The target is an AAA+ ATPase domain-containing protein from Candidatus Bathyarchaeota.

Target sequence: MSCVIVHGPIGIGKTKTCLDLAERARAEGSSPRGVISPAVFTDGEQIGYDCLDIFSGEAFPLVRLKGLVKGPEWFRHGNLKYAFSVPGFKRANLILLHSAEAIGPTPLVFVDEFGRLERAGLGFYSGAVRVAESLTPGGVTVFACRTDTVDAVKKLVLGRAREVMEFEPGDADSIWRYIRRVLGRELPT

Starting minibinder: DSDSDYELDVEFSDADEAENRRRARAAYDAANGGGDDEIALMKAQYQAVFDMDERKKRERRRRR

The two are predicted to dock like this:
């Protein structure tokens, strides 16, 4: 597989860029896959993150302020303000596993975001490993991450990626042009 | 979205990752007798990582 890394500071539009690229793929008849983690807000205040399954369009909780959720499925630790949905992360990693096994004509998989949970081996880490190991050689994986996490993504795909390309989020046209080239599609002239 | 780091602020080495895996497996086995409850194992993995992060934060504060 080929690895695309869309990186920059928090709030720079990494998720928006991933959604834009997914829509471009759909417009050309492709079926992009993977996971995106949109922030969730109530009354202008961020309350956590969801997982958006790109293929199905379904969303489900991953992270919430600990005071807003109850039950044993939510992992809590000490004075952390957030609780983590263990079933939610399991579901997200299954989406990534199935994305790695779906060998359609346009294998394009998004992992937004590969961050500090993933650097610690949590979050989307296990699914990202499966995608890096099992996606076809002509496939593309797009990672969204902070710039300080680029090296962790490169380590993840070391010995598996044929090529690693880094982009800033605002360069969607250049990113899409590269993706189209790798997926083996001839560009009309 | 400064909170995308989930209050994890410690870079983990390969040795840290190995210790977290060992601790998660041990905690899971003690509680479940070695069964195949994936949710329980994942919770143990989260517990080990956040416990290590808290220990490292305490060590940094002590050195100040």
């Amino acid at each position: 597989m080929s690895c695309v890394i869309v990186h920059g500071p928090i709030g720079i539009g990494k998720t928006k860029t991933c959604l834009d690229l997914a829509e471009r793929a759909r417009a050309e008849g492709s079926s992009p896959r993977g996971v995106i983690s949109p922030a969730v807000f109530t009354d202008g205040e961020q309350i956590g993150y969801d997982c958006l399954d790109i293929f199905s369009g379904e969303a489900f909780p991953l992270v919430r302020l600990k005071g807003l959720v109850k039950g044993p499925e939510w992992f809590r630790h000490g004075n952390l303000k957030y609780a983590f949905s263990v079933p939610g992360f399991k579901r997200a990693n299954l989406i990534l596993l199935h994305s790695a096994e779906a060998i359609g004509p346009t294998p394009l998989v998004f992992v937004d975001e590969f961050g500090r949970l993933e650097r610690a081996g949590l979050g989307f880490y296990s699914g990202a490993v499966r995608v890096a190991e099992s996606l076809t050689p002509g496939g593309v994986t797009v990672f969204a991450c902070r710039t300080d996490t680029v090296d962790a993504v490169k380590k993840l795909v070391l010995g598996r990626a044929r090529e690693v390309m880094e982009f800033e989020p605002g360069d969607a046209d250049s990113i899409w042009r590269y993706i189209r080239r790798v997926l083996g599609r001839e560009l009309p002239t | 979205d400064s909170d995308s780091d989930y209050e994890l602020d410690v870079e983990f080495s390969d040795a840290d990752e190995a210790e977290n895996r060992r601790r998660a497996r041990a905690a899971y086995d003690a509680a479940n007798g070695g069964g195949d409850d994936e949710i329980a194992l994942m919770k143990a993995q989260y517990q080990a990582v956040f416990d290590m992060d808290e220990r490292k934060k305490r060590e940094r504060r002590r050195r100040r």

Nothing here is measured: all structures and effects on binding are computed predictions.

The first variant is D9Y/F50E, and predicted binding drops sharply. In the starting design, the binder's loop residue Asp9 only grazes target Arg116, while Phe50 on helix 3 sits among target Phe75, His77, Leu80, Phe84, Leu117 and Leu122. The variant cannot be placed reliably on the target, so there are no new contacts to read. Burying a carboxylate in that greasy patch is the likely problem.

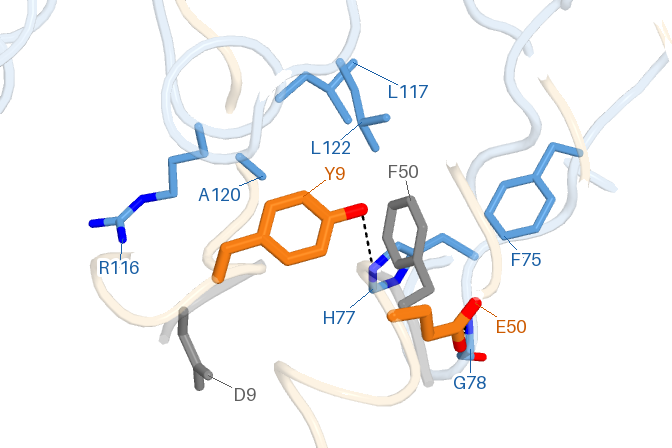
F50E and D9Y, with old side chains gray, new ones orange and target residues blue, including Phe75, His77, Arg116 and Leu117. Here and below, any dashes link polar atoms that lie close in one sampled model; the text counts only contacts that most of the models share.

With Y6W/Q45Y, the binder is predicted to grip the target about as well as before. On helix 1, Trp6 keeps the tyrosine's contacts with target Val63, Tyr82, Phe84 and Leu117 but loses Tyr49. On helix 3, Tyr45 rests against target Leu122, which the glutamine only brushed, while binder Tyr46 loses target Phe84. The larger rings seem merely to trade contacts, and neither is kept.

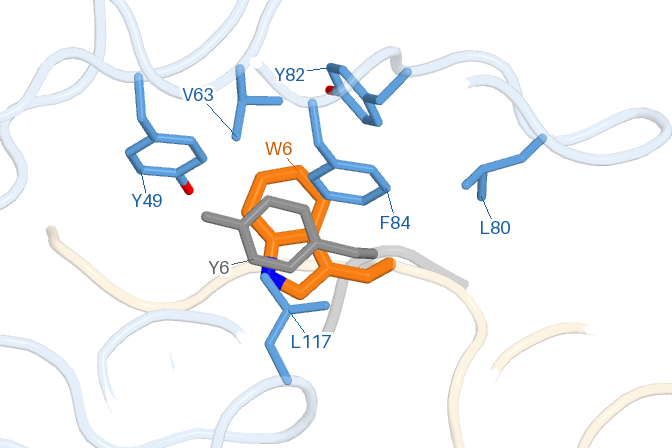
Y6W beside target Tyr49, Val63, Tyr82, Phe84 and Leu117.

Consider D3S/F50M, which worsens predicted binding. Binder position 3, on helix 1, hardly reaches the target as either residue. Met50 still meets target Phe75, His77, Leu80 and Phe84, but no longer Leu117 or Leu122. A flexible thioether may fill this patch less well than a flat aromatic ring, although D3S could contribute.

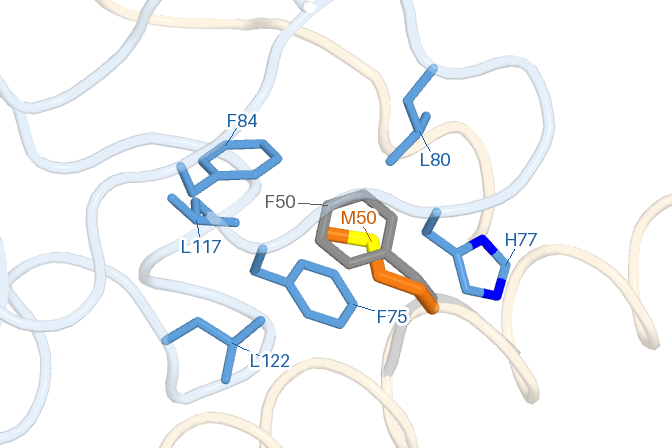
F50M among target Phe75, His77, Leu80, Phe84, Leu117 and Leu122.

According to the model, Y46Q/D51S greatly decreases binding. On helix 3, Tyr46 lies against target Phe75, Phe84 and Leu122 and hydrogen-bonds to the Gly123 backbone. Gln46 keeps only the Phe75 and Leu122 contacts. Further along the helix, Ser51 gives up the hydrogen bond that Asp51 makes to target His77. Either loss could matter, and new hydrogen bonds elsewhere do not compensate.

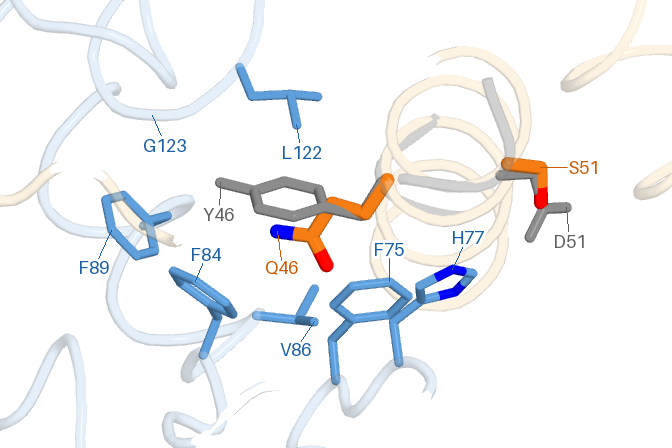
Y46Q and D51S with target Phe75, His77, Phe84, Leu122 and Gly123.

Once Q47F/F50E is introduced, the binder is expected to bind far more loosely. Gln47 on helix 3 originally leans on target Phe75, but the variant has no dependable modelled placement. F50E has now fared badly with different partners, which points to the charge replacing the ring. The starting sequence remains the working design.

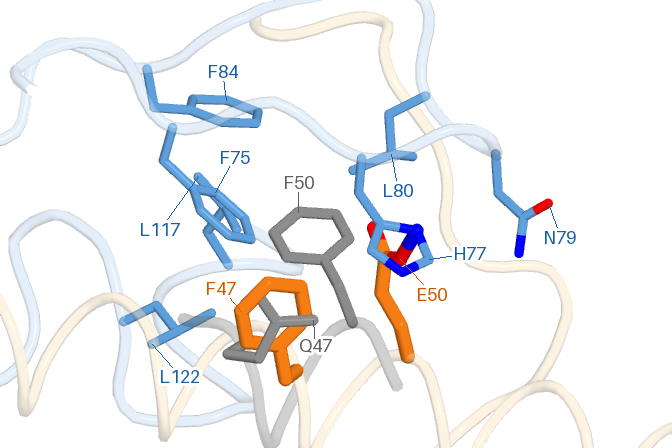
F50E and Q47F near target Phe75, His77, Leu80 and Phe84.

For E11D/K43M, the direction of predicted binding is upward. In the binder's loop, Asp11 preserves the glutamate's salt bridge to target Arg119. On helix 3, Met43 loses the lysine's hydrogen bond to the target Pro72 backbone, keeps Val86, and adds packing against Glu73 and Phe75. An uncharged, flexible chain plausibly suits this largely nonpolar surface, though the edits are not tested separately. Both enter the working design.

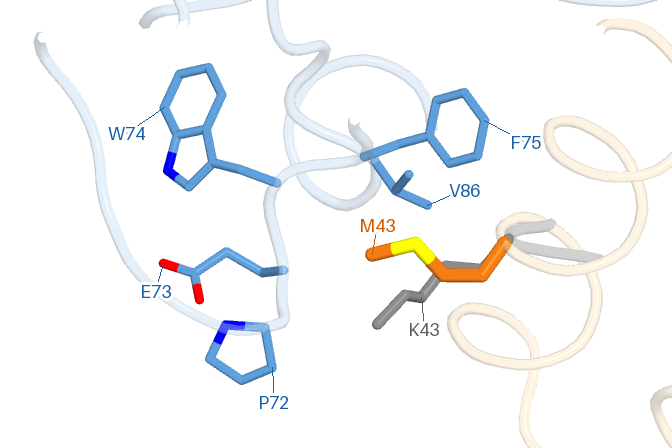
K43M beside target Pro72, Glu73, Phe75 and Val86.

With E38L/D51G, the modelled grip is much worse. Leu38 on helix 3 still touches target Lys90 but cannot form the glutamate's salt bridge, and Gly51 lets go of target His77. The binder shifts, and its Asp11 loses the salt bridge to target Arg119. These polar contacts may hold the helix in register, and glycine may also destabilize it. Neither edit is kept.

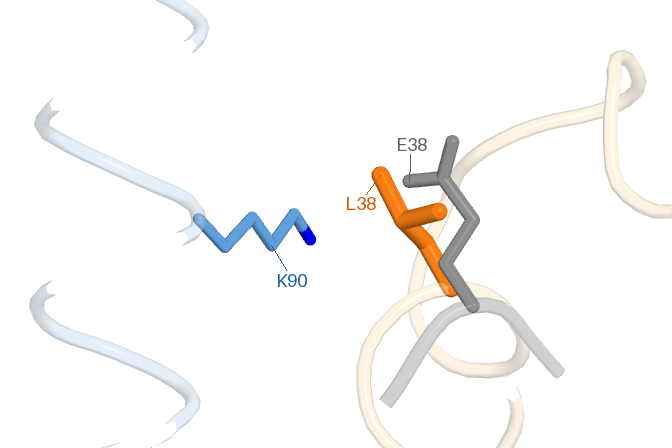
E38L next to target Lys90.

Take R21A/M43R, which weakens computed binding. Binder position 21, on helix 2, makes no lasting target contact before or after. Arg43 behaves like the original lysine, touching target Val86 and hydrogen-bonding to the Pro72 backbone while giving up methionine's packing on Glu73 and Phe75. That suggests the packing is worth more than the hydrogen bond. The working design is unchanged.

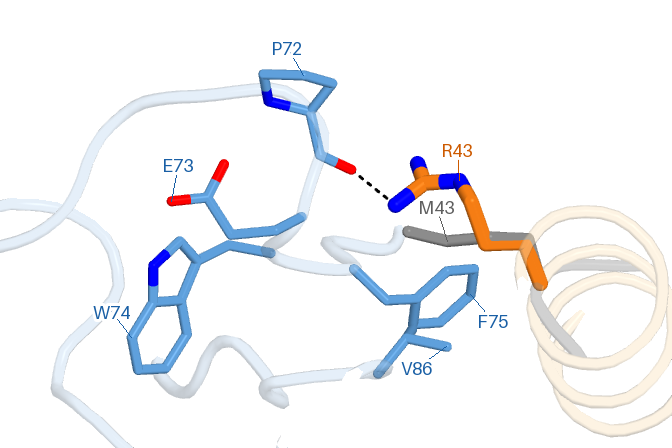
M43R with target Pro72, Glu73, Phe75 and Val86.

In the model, E17V/Q47E increases binding. On helix 2, Glu17 only skims target Arg119, whereas Val17 settles against Ala120, a reasonable match of small nonpolar groups. Glu47 retains the glutamine's contact with target Phe75. Nearby, binder Val49 gains target Ala120 and binder Phe50 loses target Leu122. The added packing may explain the gain, but Q47E could share the credit. Both edits carry forward.

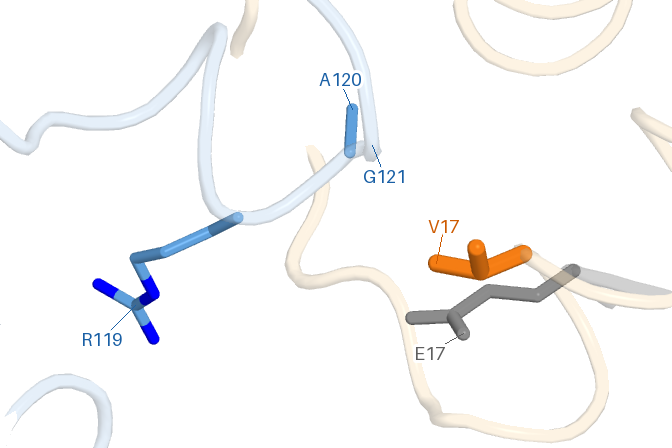
E17V beside target Arg119, Ala120 and Gly121.

Once S4F/E54D is in place, the binder is predicted to bind about as before. On helix 1, Phe4 extends the serine's contact with target Tyr49 to Val63 and Tyr82. On helix 3, Asp54 hydrogen-bonds to target His77, which Glu54 scarcely reached, but binder Asp51 loses its own bond to that histidine. The contacts do not explain why the extra packing brings no gain, and the pair is set aside.

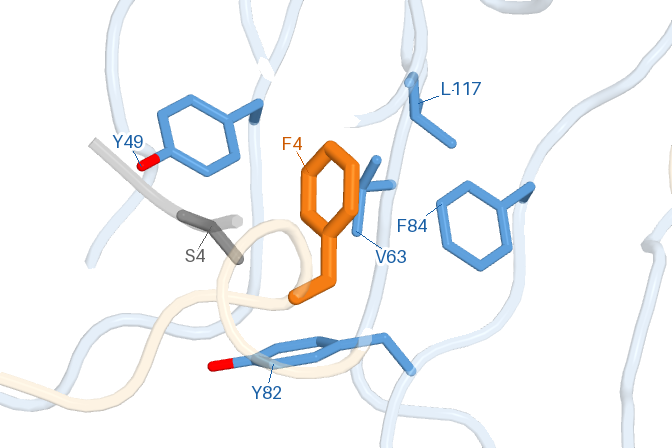
S4F near target Tyr49, Val63 and Tyr82, with the old binder laid onto the new pose.

For D14T/F50Y, predicted binding shows no clear movement. Thr14 on helix 2 loses the aspartate's salt bridge to target Lys155, while binder Arg21 gains a hydrogen bond to the target Gly121 backbone. Tyr50 holds target Phe75, His77, Leu80 and Phe84 but not Leu117. Met50 had the same partners in a variant that fared worse, so the ring itself may be what counts. Neither edit is retained.

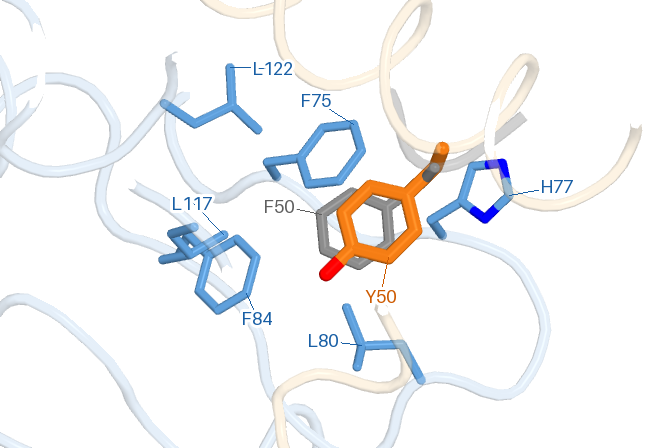
F50Y among target Phe75, His77, Leu80, Phe84 and Leu117.

With S4F/D5Q, the binder is expected to grip the target better. Phe4 now reaches beyond target Tyr49 to Val63, Tyr82, Phe84 and Leu117. Its helix 1 neighbor Asp5 rested on target Arg116, whereas Gln5 lies against target Gly115 and Leu117 and hydrogen-bonds to Glu118 and the backbones of Arg116 and Leu117. An amide can donate hydrogen bonds, which a carboxylate cannot. Since S4F brought no gain alongside E54D, Gln5 or the combination is probably responsible. Both join the working design.

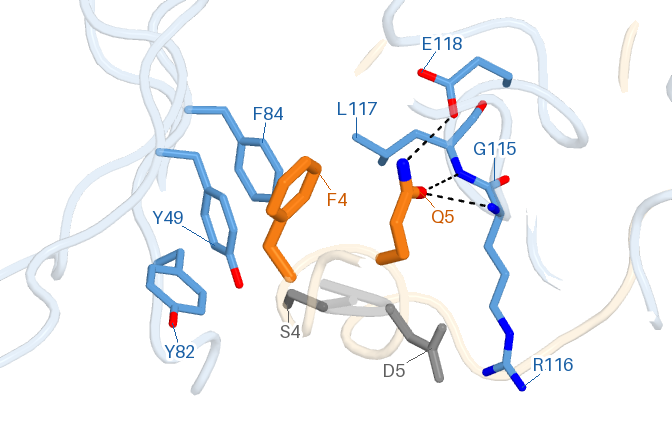
S4F and D5Q with target Tyr49, Tyr82, Phe84, Arg116, Leu117 and Glu118.

Consider F12I/Y46L, which makes predicted binding much worse. In the binder's loop, Ile12 keeps the phenylalanine's contact with target Ala120 and adds a backbone hydrogen bond to Arg119. Leu46, like glutamine earlier, holds target Phe75 and Leu122 but loses Phe84 and the Gly123 hydrogen bond. Hydrophobicity alone seems insufficient here, though binder Asp1 also loses a salt bridge to target Lys14. The pair is dropped.

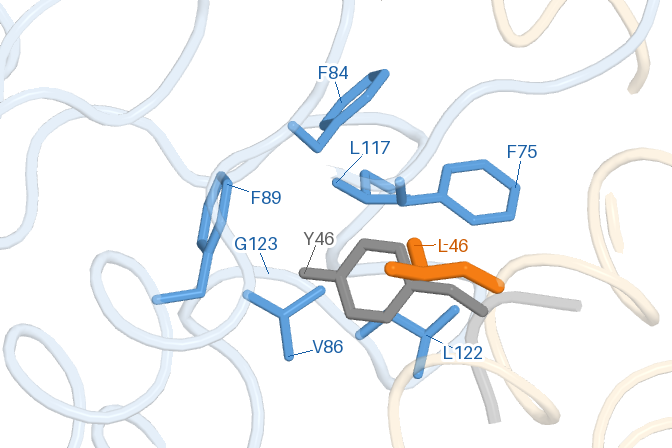
Y46L beside target Phe75, Phe84, Leu122 and Gly123.

According to the model, D1A/Y46E strongly decreases binding. At the working design's N-terminus, Asp1 touches target Ile10 and Arg146, hydrogen-bonds to the Gly11 backbone and pairs with Lys14. Ala1 makes no stable contact. Glu46 again loses target Phe84 and Gly123, and it puts a charge beside nonpolar residues. Both edits remove interactions, so the blame cannot be divided, and neither is kept.

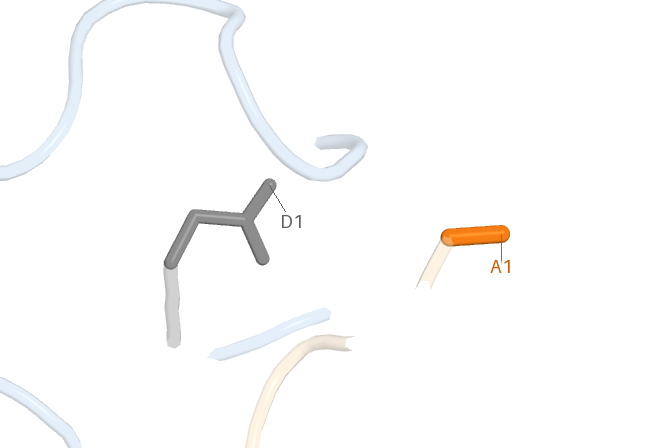
D1A, with the old binder laid onto the new pose and no target residue close enough to draw.

Once Q5E/M43I is made, the binder is predicted to bind more loosely. Glu5 forms a salt bridge with target Arg146 but abandons the glutamine's packing and hydrogen bonds along Gly115 to Glu118, consistent with a need for a donor there. The shorter, branched Ile43 keeps target Val86 but misses Glu73 and Pha75's ring, so either edit could account for the decline.

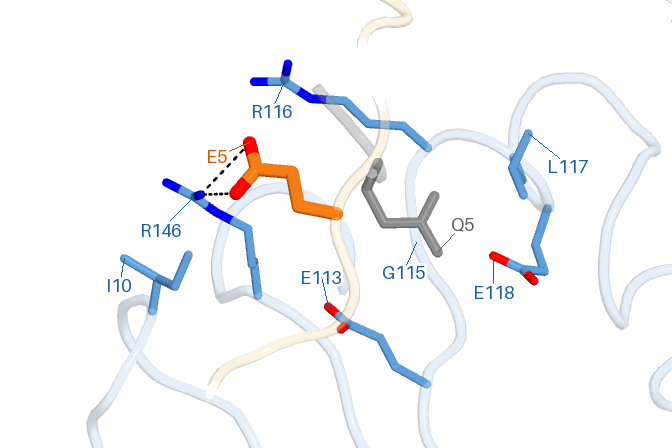
Q5E near target Gly115, Arg116, Leu117, Glu118 and Arg146.

The best design overall is therefore the working design carrying S4F/D5Q/E11D/E17V/K43M/Q47E. It is predicted to bind far better than the start, and its interface is modelled with confidence.

Final sequence: DSDFQYELDVDFSDADVAENRRRARAAYDAANGGGDDEIALMMAQYEAVFDMDERKKRERRRRR

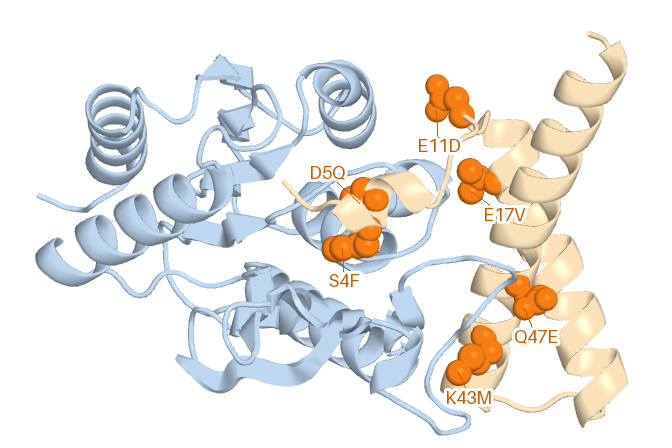
The final complex, with the target pale blue, the binder pale orange and side chains that differ from the start as orange spheres.

The predictions favor a binder anchored by aromatic residues on helix 3. Position 50 suits phenylalanine, with tyrosine apparently tolerated, against target Phe75, His77, Leu80 and Phe84. Position 46 favors tyrosine, which combines ring packing with a hydrogen bond to the target Gly123 backbone. Around that core, the favored binder has flexible, nonpolar Met43, small hydrophobic Val17 on target Ala120, aromatic Phe4 by target Tyr49 and Tyr82, and Gln5 as a donor to the target backbone. It retains acidic residues at positions 1, 11, 38 and 51, facing target Lys14, Arg119, Lys90 and His77 respectively.

The predictions disfavor nonaromatic replacements at binder positions 46 and 50, positive or branched side chains at 43, a carboxylate at 5, and stripping away those acidic contacts. Because every variant pairs its edits, these preferences for single positions remain inferences.